Interviewer: The target is an unannotated protein from Actinomycetota, possibly a single domain of it: MRVVLDTNVFVSAAIQNGASHQIVDHLIRDNSDELVICYEILSELRDVLVSRPRLRKWISLDDAELYVEMIQLRFNFVPNPTDIIPISRDSDDDFILALAQRERADYVVSGDKDLLVLQIPELSIVTPAEFVTILKRNS

The starting nanobody, numbered sequentially like the target, is: QVQLQESGGGLVQPGGSLRLSCAASGDVRLIYDRGWYRQSPGKQRELVATIDILGFTTHVYSVKGRFTISRENAKNAWYLQMNSLKPEDTGVYYCHAQDVFRRSSWGQGTQVTVSS

Predicted starting complex, target first:
């Protein structure tokens, strides 16, 4: 499966041992499923984990930098999407959809209700918990 | 390449404690997952515990509550604190590292013997 994770899935995976952590851990350890990621997503992740002071109670600066470096080393990156067509209420959601459609992803994993309500042909938009269920069924 | 060296094994009475240490050298920044395995006489090597770069841990059921894995990222080291040791914990303990490309590195092993 080819999957896009929104930035908050990576953030949640870094600070809590839950569904988001299981998904990111699976993608790091297993080549059977492919992460679709671009440098804008990595840059946003770095800004959240490294630059926001409130996250220090959940993850140290050193651990945040190691996590971001590990993602950069582990995964192959595709170009940032351009010519983004507004489909939703939010331009950040349109960015994720443009990436997923250009790259022909099978899934977008997000907790964002504005994304989750969309019905897009050949693209499934699911929560982290739903995607963990999908991973277990296909294993 | 990553090189691993265990220390801290030995002979201990039932109910006693030991602390195992693993020191890593070489291409350590690629290490994603760290762990301890053990091999009891007549059995296959089995997982004991893991800790990732974020500090999330797993422990097999038979050691849960008695053994604790921990790490020091600055020293490229991880540890296994073993409490309430039983004769069935006897075996050779190996530290293990897996990098982001799923390449494994193993230590040479340290003997743990739990005996009256």
């Amino acid at each position: 499966m080819r999957v896009v994770l929104d930035t908050n899935v990576f953030v949640s995976a870094a600070i809590q041992n839950g569904a988001s952590h299981q998904i990111v851990d699976h993608l790091i350890r297993d080549n059977s499923d492919e992460l679709v990621i671009c440098y804008e997503i990595l840059s946003e992740l770095r800004d959240v984990l490294v630059s926001r002071p409130r996250l220090r109670k959940w993850i140290s600066l050193d651990d945040a930098e190691l996590y971001v470096e590990m993602i950069q080393l582990r995964f192959n990156f595709v170009p940032n999407p351009t010519d983004i067509i507004p489909i939703s209420r939010d331009s950040d959601d349109d960015f994720i959809l443009a990436l997923a459609q250009r790259e022909r992803a099978d899934y977008v994993v997000s907790g964002d209700k504005d994304l989750l309500v969309l019905q897009i042909p050949e693209l499934s938009i699911v929560t982290p918990a739903e995607f963990v269920t999908i991973l277990k069924r296909n294993s | 390449q990553v090189q691993l060296q265990e220390s801290g094994g030995g002979l201990v009475q039932p109910g006693g404690s030991l602390r195992l240490s693993c020191a890593a050298s070489g291409d350590v920044r690629l290490i994603y997952d760290r762990g301890w395995y053990r091999q009891s006489p007549g059995k296959q090597r089995e997982l004991v515990a893991t800790i990732d770069i974020l500090g999330f841990t797993t422990h097999v059921y038979s050691v849960k509550g008695r053994f604790t894995i921990s790490r020091e990222n600055a020293k490229n080291a991880w540890y296994l604190q073993m409490n309430s040791l039983k004769p069935e914990d006897t075996g050779v303990y190996y530290c293990h590292a897996q990098d982001v490309f799923r390449r494994s590195s193993w230590g040479q092993g340290t003997q743990v013997t739990v005996s009256s």

Designer: All structures and outcomes here are computed predictions, not measurements.

Interviewer: The first variant pairs I31L in the binder's CDR1 with D52N in CDR2. I31 has no steady target contact, and D52 lies near the target's D25. Are they worth keeping?

Designer: Yes, predicted binding improves, and this becomes the working design. L31 still makes no steady contact, but N52 hydrogen-bonds to the target's H21, and the binder's L30 now meets the target's L73. Separating two negative charges plausibly helps, though neither substitution is tested alone.

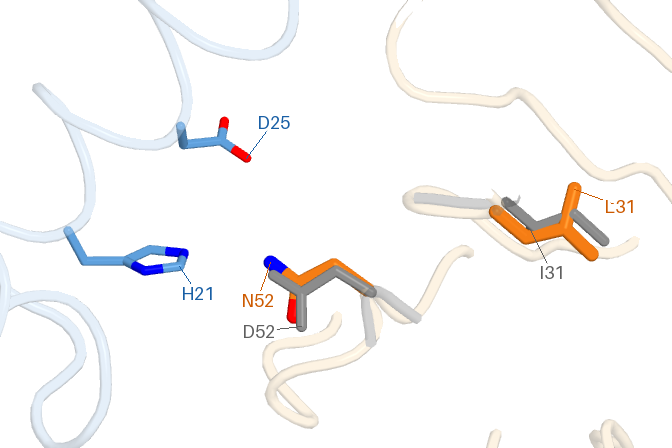
D52N and I31L are shown with target H21 and D25, with old side chains gray, new ones orange and target residues blue. These views use one predicted model apiece and draw its polar contacts as dashes; a bond that most other predictions lack is treated as absent in the text.

Interviewer: Next come V100I and S104E in CDR3. V100 lies against the target's M70 and R74, with a backbone hydrogen bond to R74, while S104 has no steady partner. Improvement or liability?

Designer: Neither; the pair is predicted to be neutral and isn't kept. I100 also reaches the target's L73, and E104 finds no partner. Elsewhere, binder F56 gains target I15 while binder N73 loses target L66, so the changes may offset.

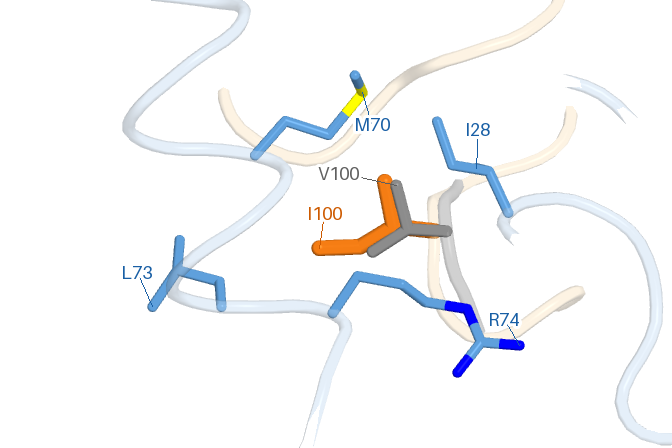
V100I is shown with target I28, M70, L73 and R74.

Interviewer: F56, in CDR2, rests against the target's A14, Q16, N17 and H21. Would F56K, with V100Y at the M70 and R74 contact, leave binding unaffected?

Designer: No, predicted binding drops sharply, so both are discarded. No reliable bound arrangement emerges. Trading a ring for a charge could be responsible, as could the added bulk at 100.

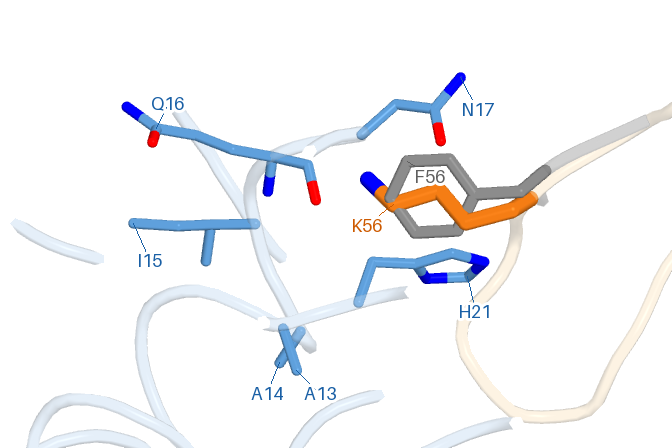
F56K is shown with target A13 through N17 and H21.

Interviewer: Is F56I alone, replacing that same ring, a stronger binder than the working design?

Designer: No, it is predicted to be weaker, and F56 stays. Isoleucine keeps the target's N17 and H21 but loses A14 and Q16. Being hydrophobic seems insufficient without the ring's breadth.

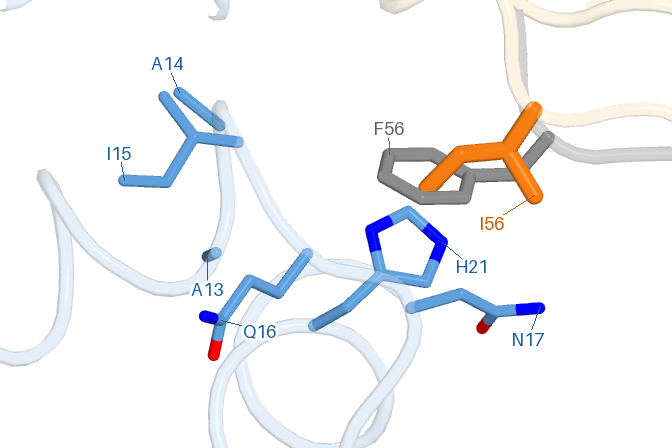
F56I is shown with target A13 through N17 and H21.

Interviewer: Now V100I comes with R102N in CDR3, where R102 only grazes the target's R29 and D30. Is binding preserved, improved or reduced?

Designer: Preserved, in the prediction, and the working design stands. I100 again adds the target's L73, while the binder's L30 loses it. N102 hydrogen-bonds to the backbone of target R29, so arginine appears dispensable in this combination.

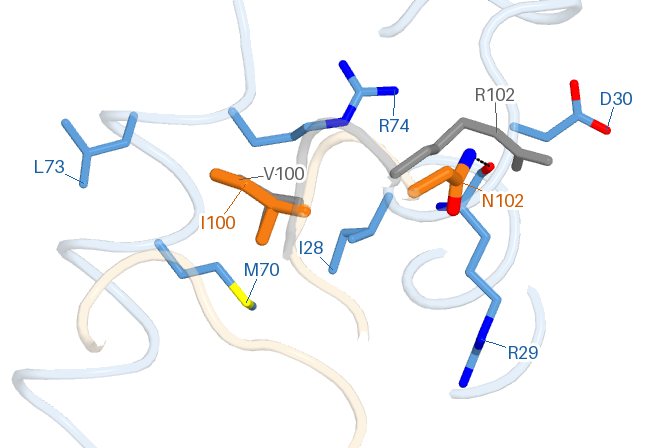
V100I and R102N are shown with target I28, R29, D30, M70, L73 and R74.

Interviewer: In CDR1, Y32 hydrogen-bonds to the target's D25 and lies against its I28, R29 and M70. D33 forms a salt bridge with that R29. Does Y32G with D33E bind more tightly or more loosely?

Designer: Far more loosely, by prediction, so neither is kept. The binder's placement becomes uncertain. I suspect the loss of tyrosine's whole side chain, but the pair cannot separate that from lengthening the acid.

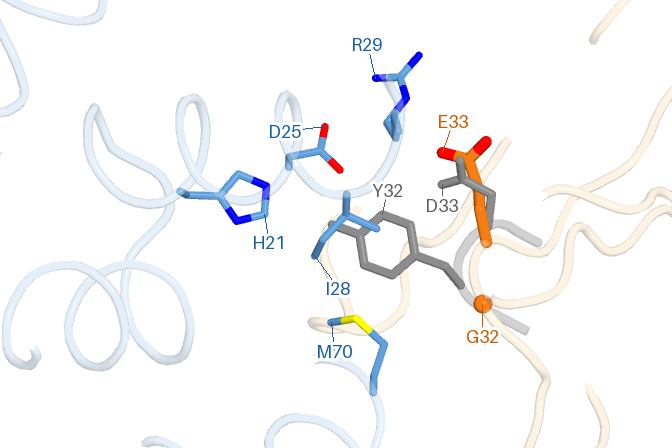
Y32G and D33E are shown with target H21, D25, I28, R29 and M70.

Interviewer: D33Q alone changes the binder's side of that salt bridge to target R29. Is it worth adopting?

Designer: Yes, computed binding improves, and Q33 joins the working design. Glutamine rests against the target's R29 without a salt bridge. The binder's R102 now touches target N31, but also approaches the like-charged R74. These contacts don't clearly explain the gain; perhaps a neutral amide costs less to shield from water.

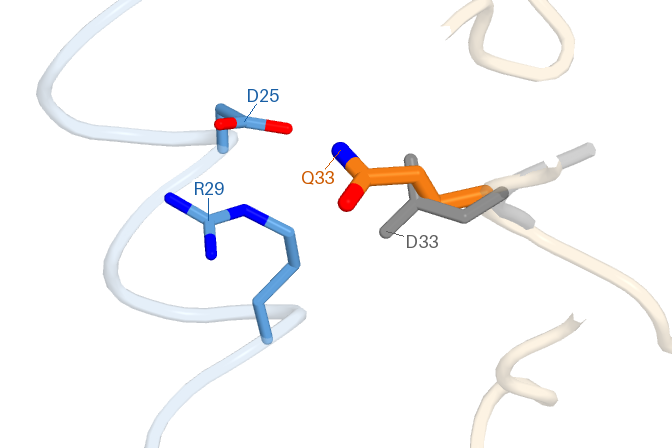
D33Q is shown with target D25 and R29.

Interviewer: Take Y32K with R102T. Y32 spans the target's D25, I28, R29 and M70, and R102 now lies along its R29, D30 and N31, near R74. Do they help or hurt?

Designer: They are a large predicted liability and are dropped. No dependable complex is modelled. Lysine might pair with the target's D25, but probably cannot replace the ring's packing. R102T could also contribute.

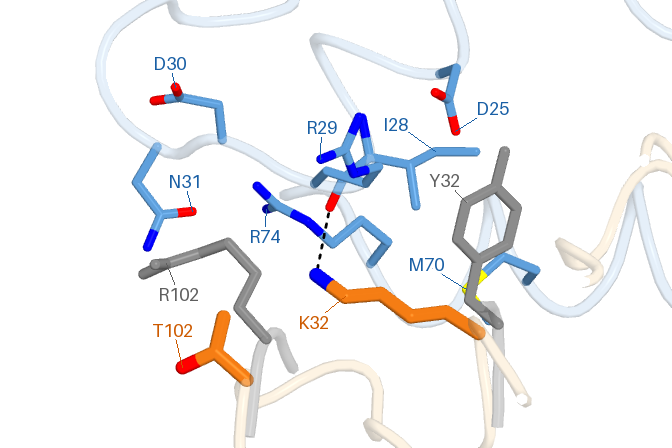
Y32K and R102T are shown with target D25, I28 through N31, M70 and R74.

Interviewer: Would V100I by itself, where valine touches the target's M70 and R74, leave binding unaffected?

Designer: Yes, essentially unaffected in the prediction, so valine stays. Isoleucine adds the target's L73 and a backbone hydrogen bond to R74. Apparently there is room for another carbon, but no reward for it.

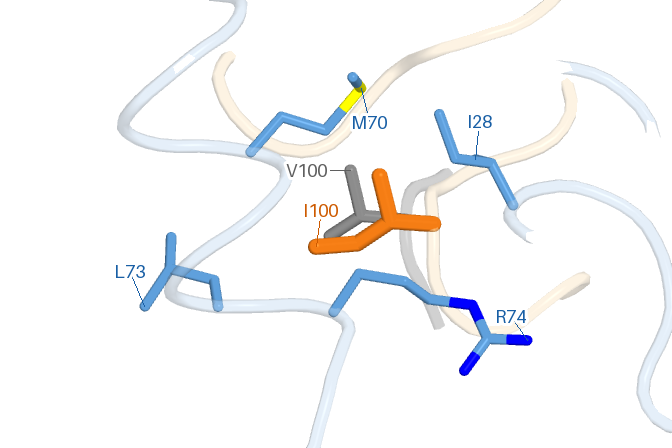
V100I is shown with target I28, M70, L73 and R74.

Interviewer: F56 currently covers the target's A14 through N17, plus H21. Is the F56L variant a stronger binder?

Designer: No, it is predicted to be much weaker and is set aside. Leucine retains only the target's N17 and H21. Like isoleucine, it seems unable to span the surface that a flat ring covers.

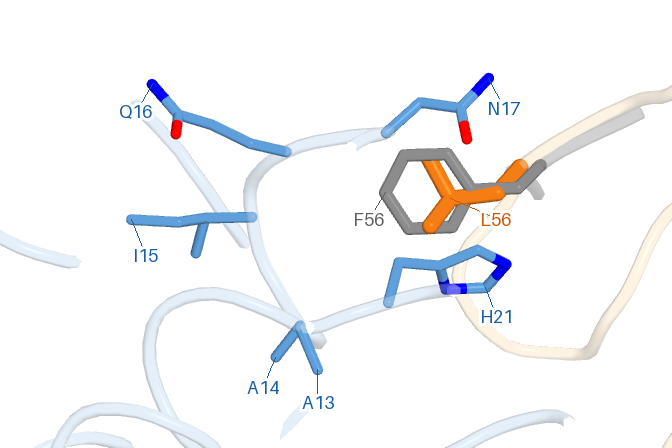
F56L is shown with target A13 through N17 and H21.

Interviewer: With V100W, again beside the target's M70 and R74, is binding preserved, improved or reduced?

Designer: Reduced, according to the model, so V100 remains. Tryptophan adds the target's I28 and Y67, and the binder's F101 reaches R74. However, the binder's Y32 and I53 both lose target M70. The bulky ring probably displaces useful neighbours.

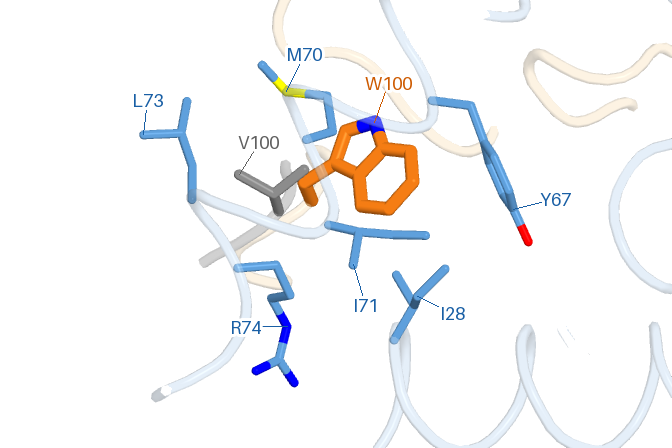
V100W is shown with target I28, Y67, M70, I71, L73 and R74.

Interviewer: Y32Q alone replaces the tyrosine that bonds to the target's D25 and touches its I28, R29 and M70. Tighter or looser?

Designer: The prediction is far looser, and Y32 stays. Glutamine keeps the target's I28 and R29 but loses D25 and M70. A polar tip evidently isn't enough without the ring's reach.

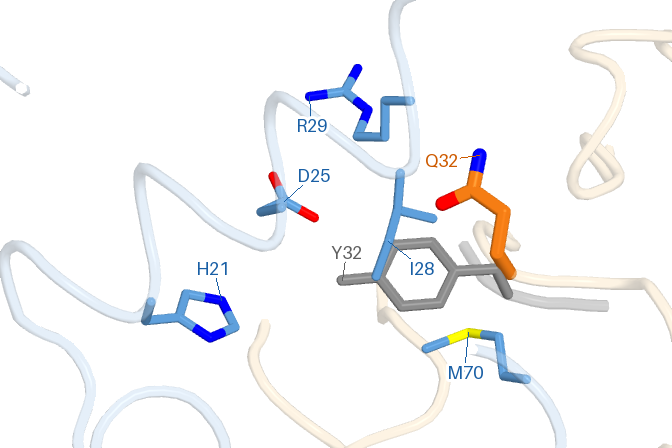
Y32Q is shown with target H21, D25, I28, R29 and M70.

Interviewer: Would Y32M, at those same contacts, be worth keeping?

Designer: No, expected binding declines steeply. Methionine touches only the target's I28, while the binder's R102 swaps packing on target R29 for a bond to its backbone. Tyrosine likely suits this site because it supplies both a broad face and a hydroxyl.

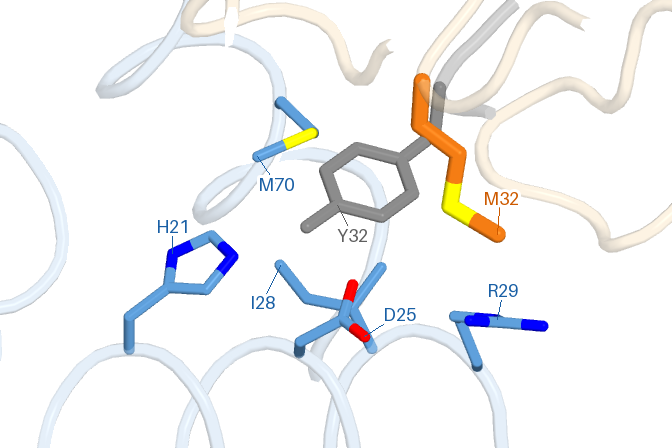
Y32M is shown with target H21, D25, I28, R29 and M70.

Interviewer: L54, in CDR2, leans on the target's Y67. Is L54V an improvement or a liability?

Designer: A predicted liability, so leucine is retained. Valine still touches the target's Y67, leaving the decline unexplained by contacts alone. The shorter side chain may fill the space less well.

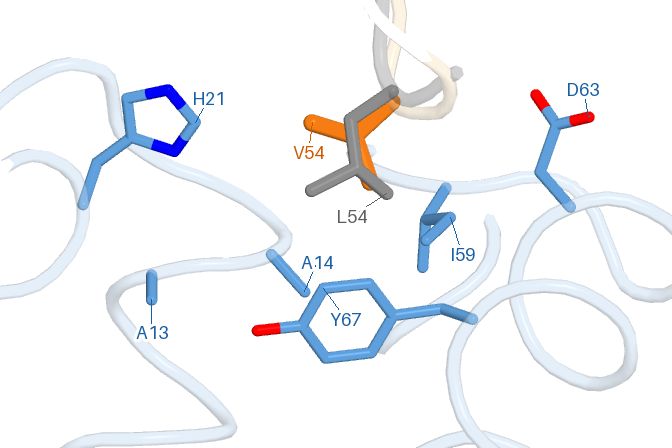
L54V is shown with target A13, A14, H21, I59, D63 and Y67.

Interviewer: Would F56R, replacing the ring over the target's A14 through N17 and H21, leave binding unaffected?

Designer: No, modelled binding falls a long way, and it is rejected. Arginine holds only the target's N17 and H21. Length and charge appear to be poor substitutes for an aromatic ring.

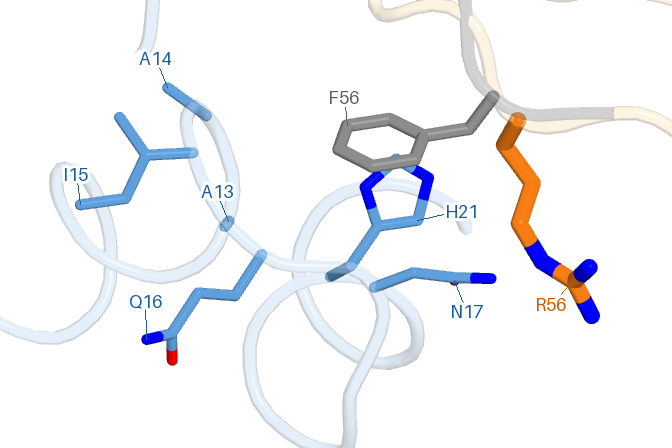
F56R is shown with target A13 through N17 and H21.

Interviewer: I53, in CDR2, sits against the target's L66, Y67 and M70. Is the I53V variant stronger than the working design?

Designer: Yes, it is predicted to be stronger and becomes the working design. Valine keeps the target's L66 and M70 and gives up Y67. A smaller side chain may settle more comfortably against this helix, though the contacts don't establish that.

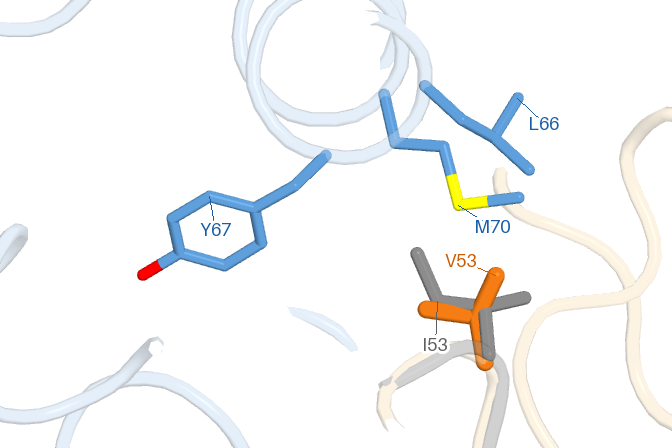
I53V is shown with target L66, Y67 and M70.

Interviewer: F56 now touches the target's A14, Q16, N17 and H21. Is binding preserved, improved or reduced following F56Y?

Designer: Predicted binding is preserved, and phenylalanine stays. Tyrosine packs against the target's Q16, N17 and H21 and hydrogen-bonds to the backbone of A14 and Q16. The ring seems to be what matters, with the new bonds perhaps just repaying the hydroxyl's lost contact with water.

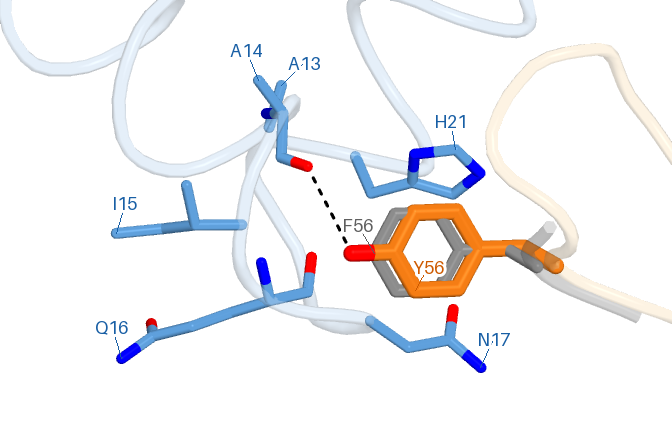
F56Y is shown with target A13 through N17 and H21.

Interviewer: Which design is best overall?

Designer: The one carrying I31L, D33Q, D52N and I53V. It has a confidently modelled interface and is predicted to bind far better than the start: QVQLQESGGGLVQPGGSLRLSCAASGDVRLLYQRGWYRQSPGKQRELVATINVLGFTTHVYSVKGRFTISRENAKNAWYLQMNSLKPEDTGVYYCHAQDVFRRSSWGQGTQVTVSS

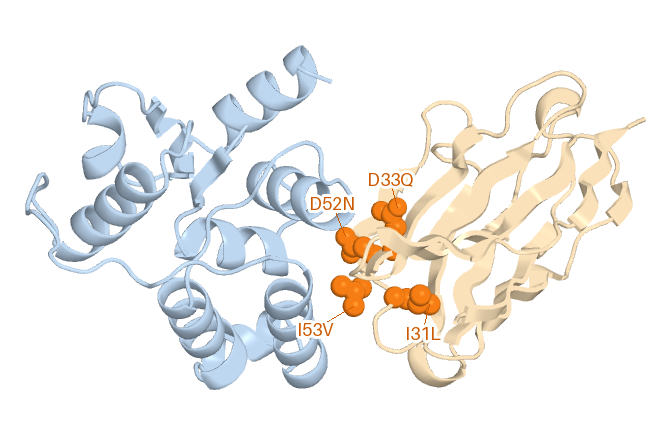
The whole final complex is shown with the target pale blue, the binder pale orange and side chains differing from the start as orange spheres.

Interviewer: What does this target want from a binder?

Designer: The predictions favor two aromatic anchors. Tyrosine at binder position 32 bonds to the target's D25 and covers its I28, R29 and M70. Phenylalanine or tyrosine at 56 covers the target's A14, Q16, N17 and H21.

Around the target's L66 to R74 helix, they favor carefully sized hydrophobic side chains: valine at binder position 53, leucine at 54, and valine or isoleucine at 100. Neutral amides are preferred to aspartate at 33 and probably at 52, although that substitution is only seen alongside I31L.

They disfavor non-aromatic replacements at either anchor, shortening 54 to valine, and crowding 100 with tryptophan. An extra contact or a salt bridge does not by itself mean better predicted binding.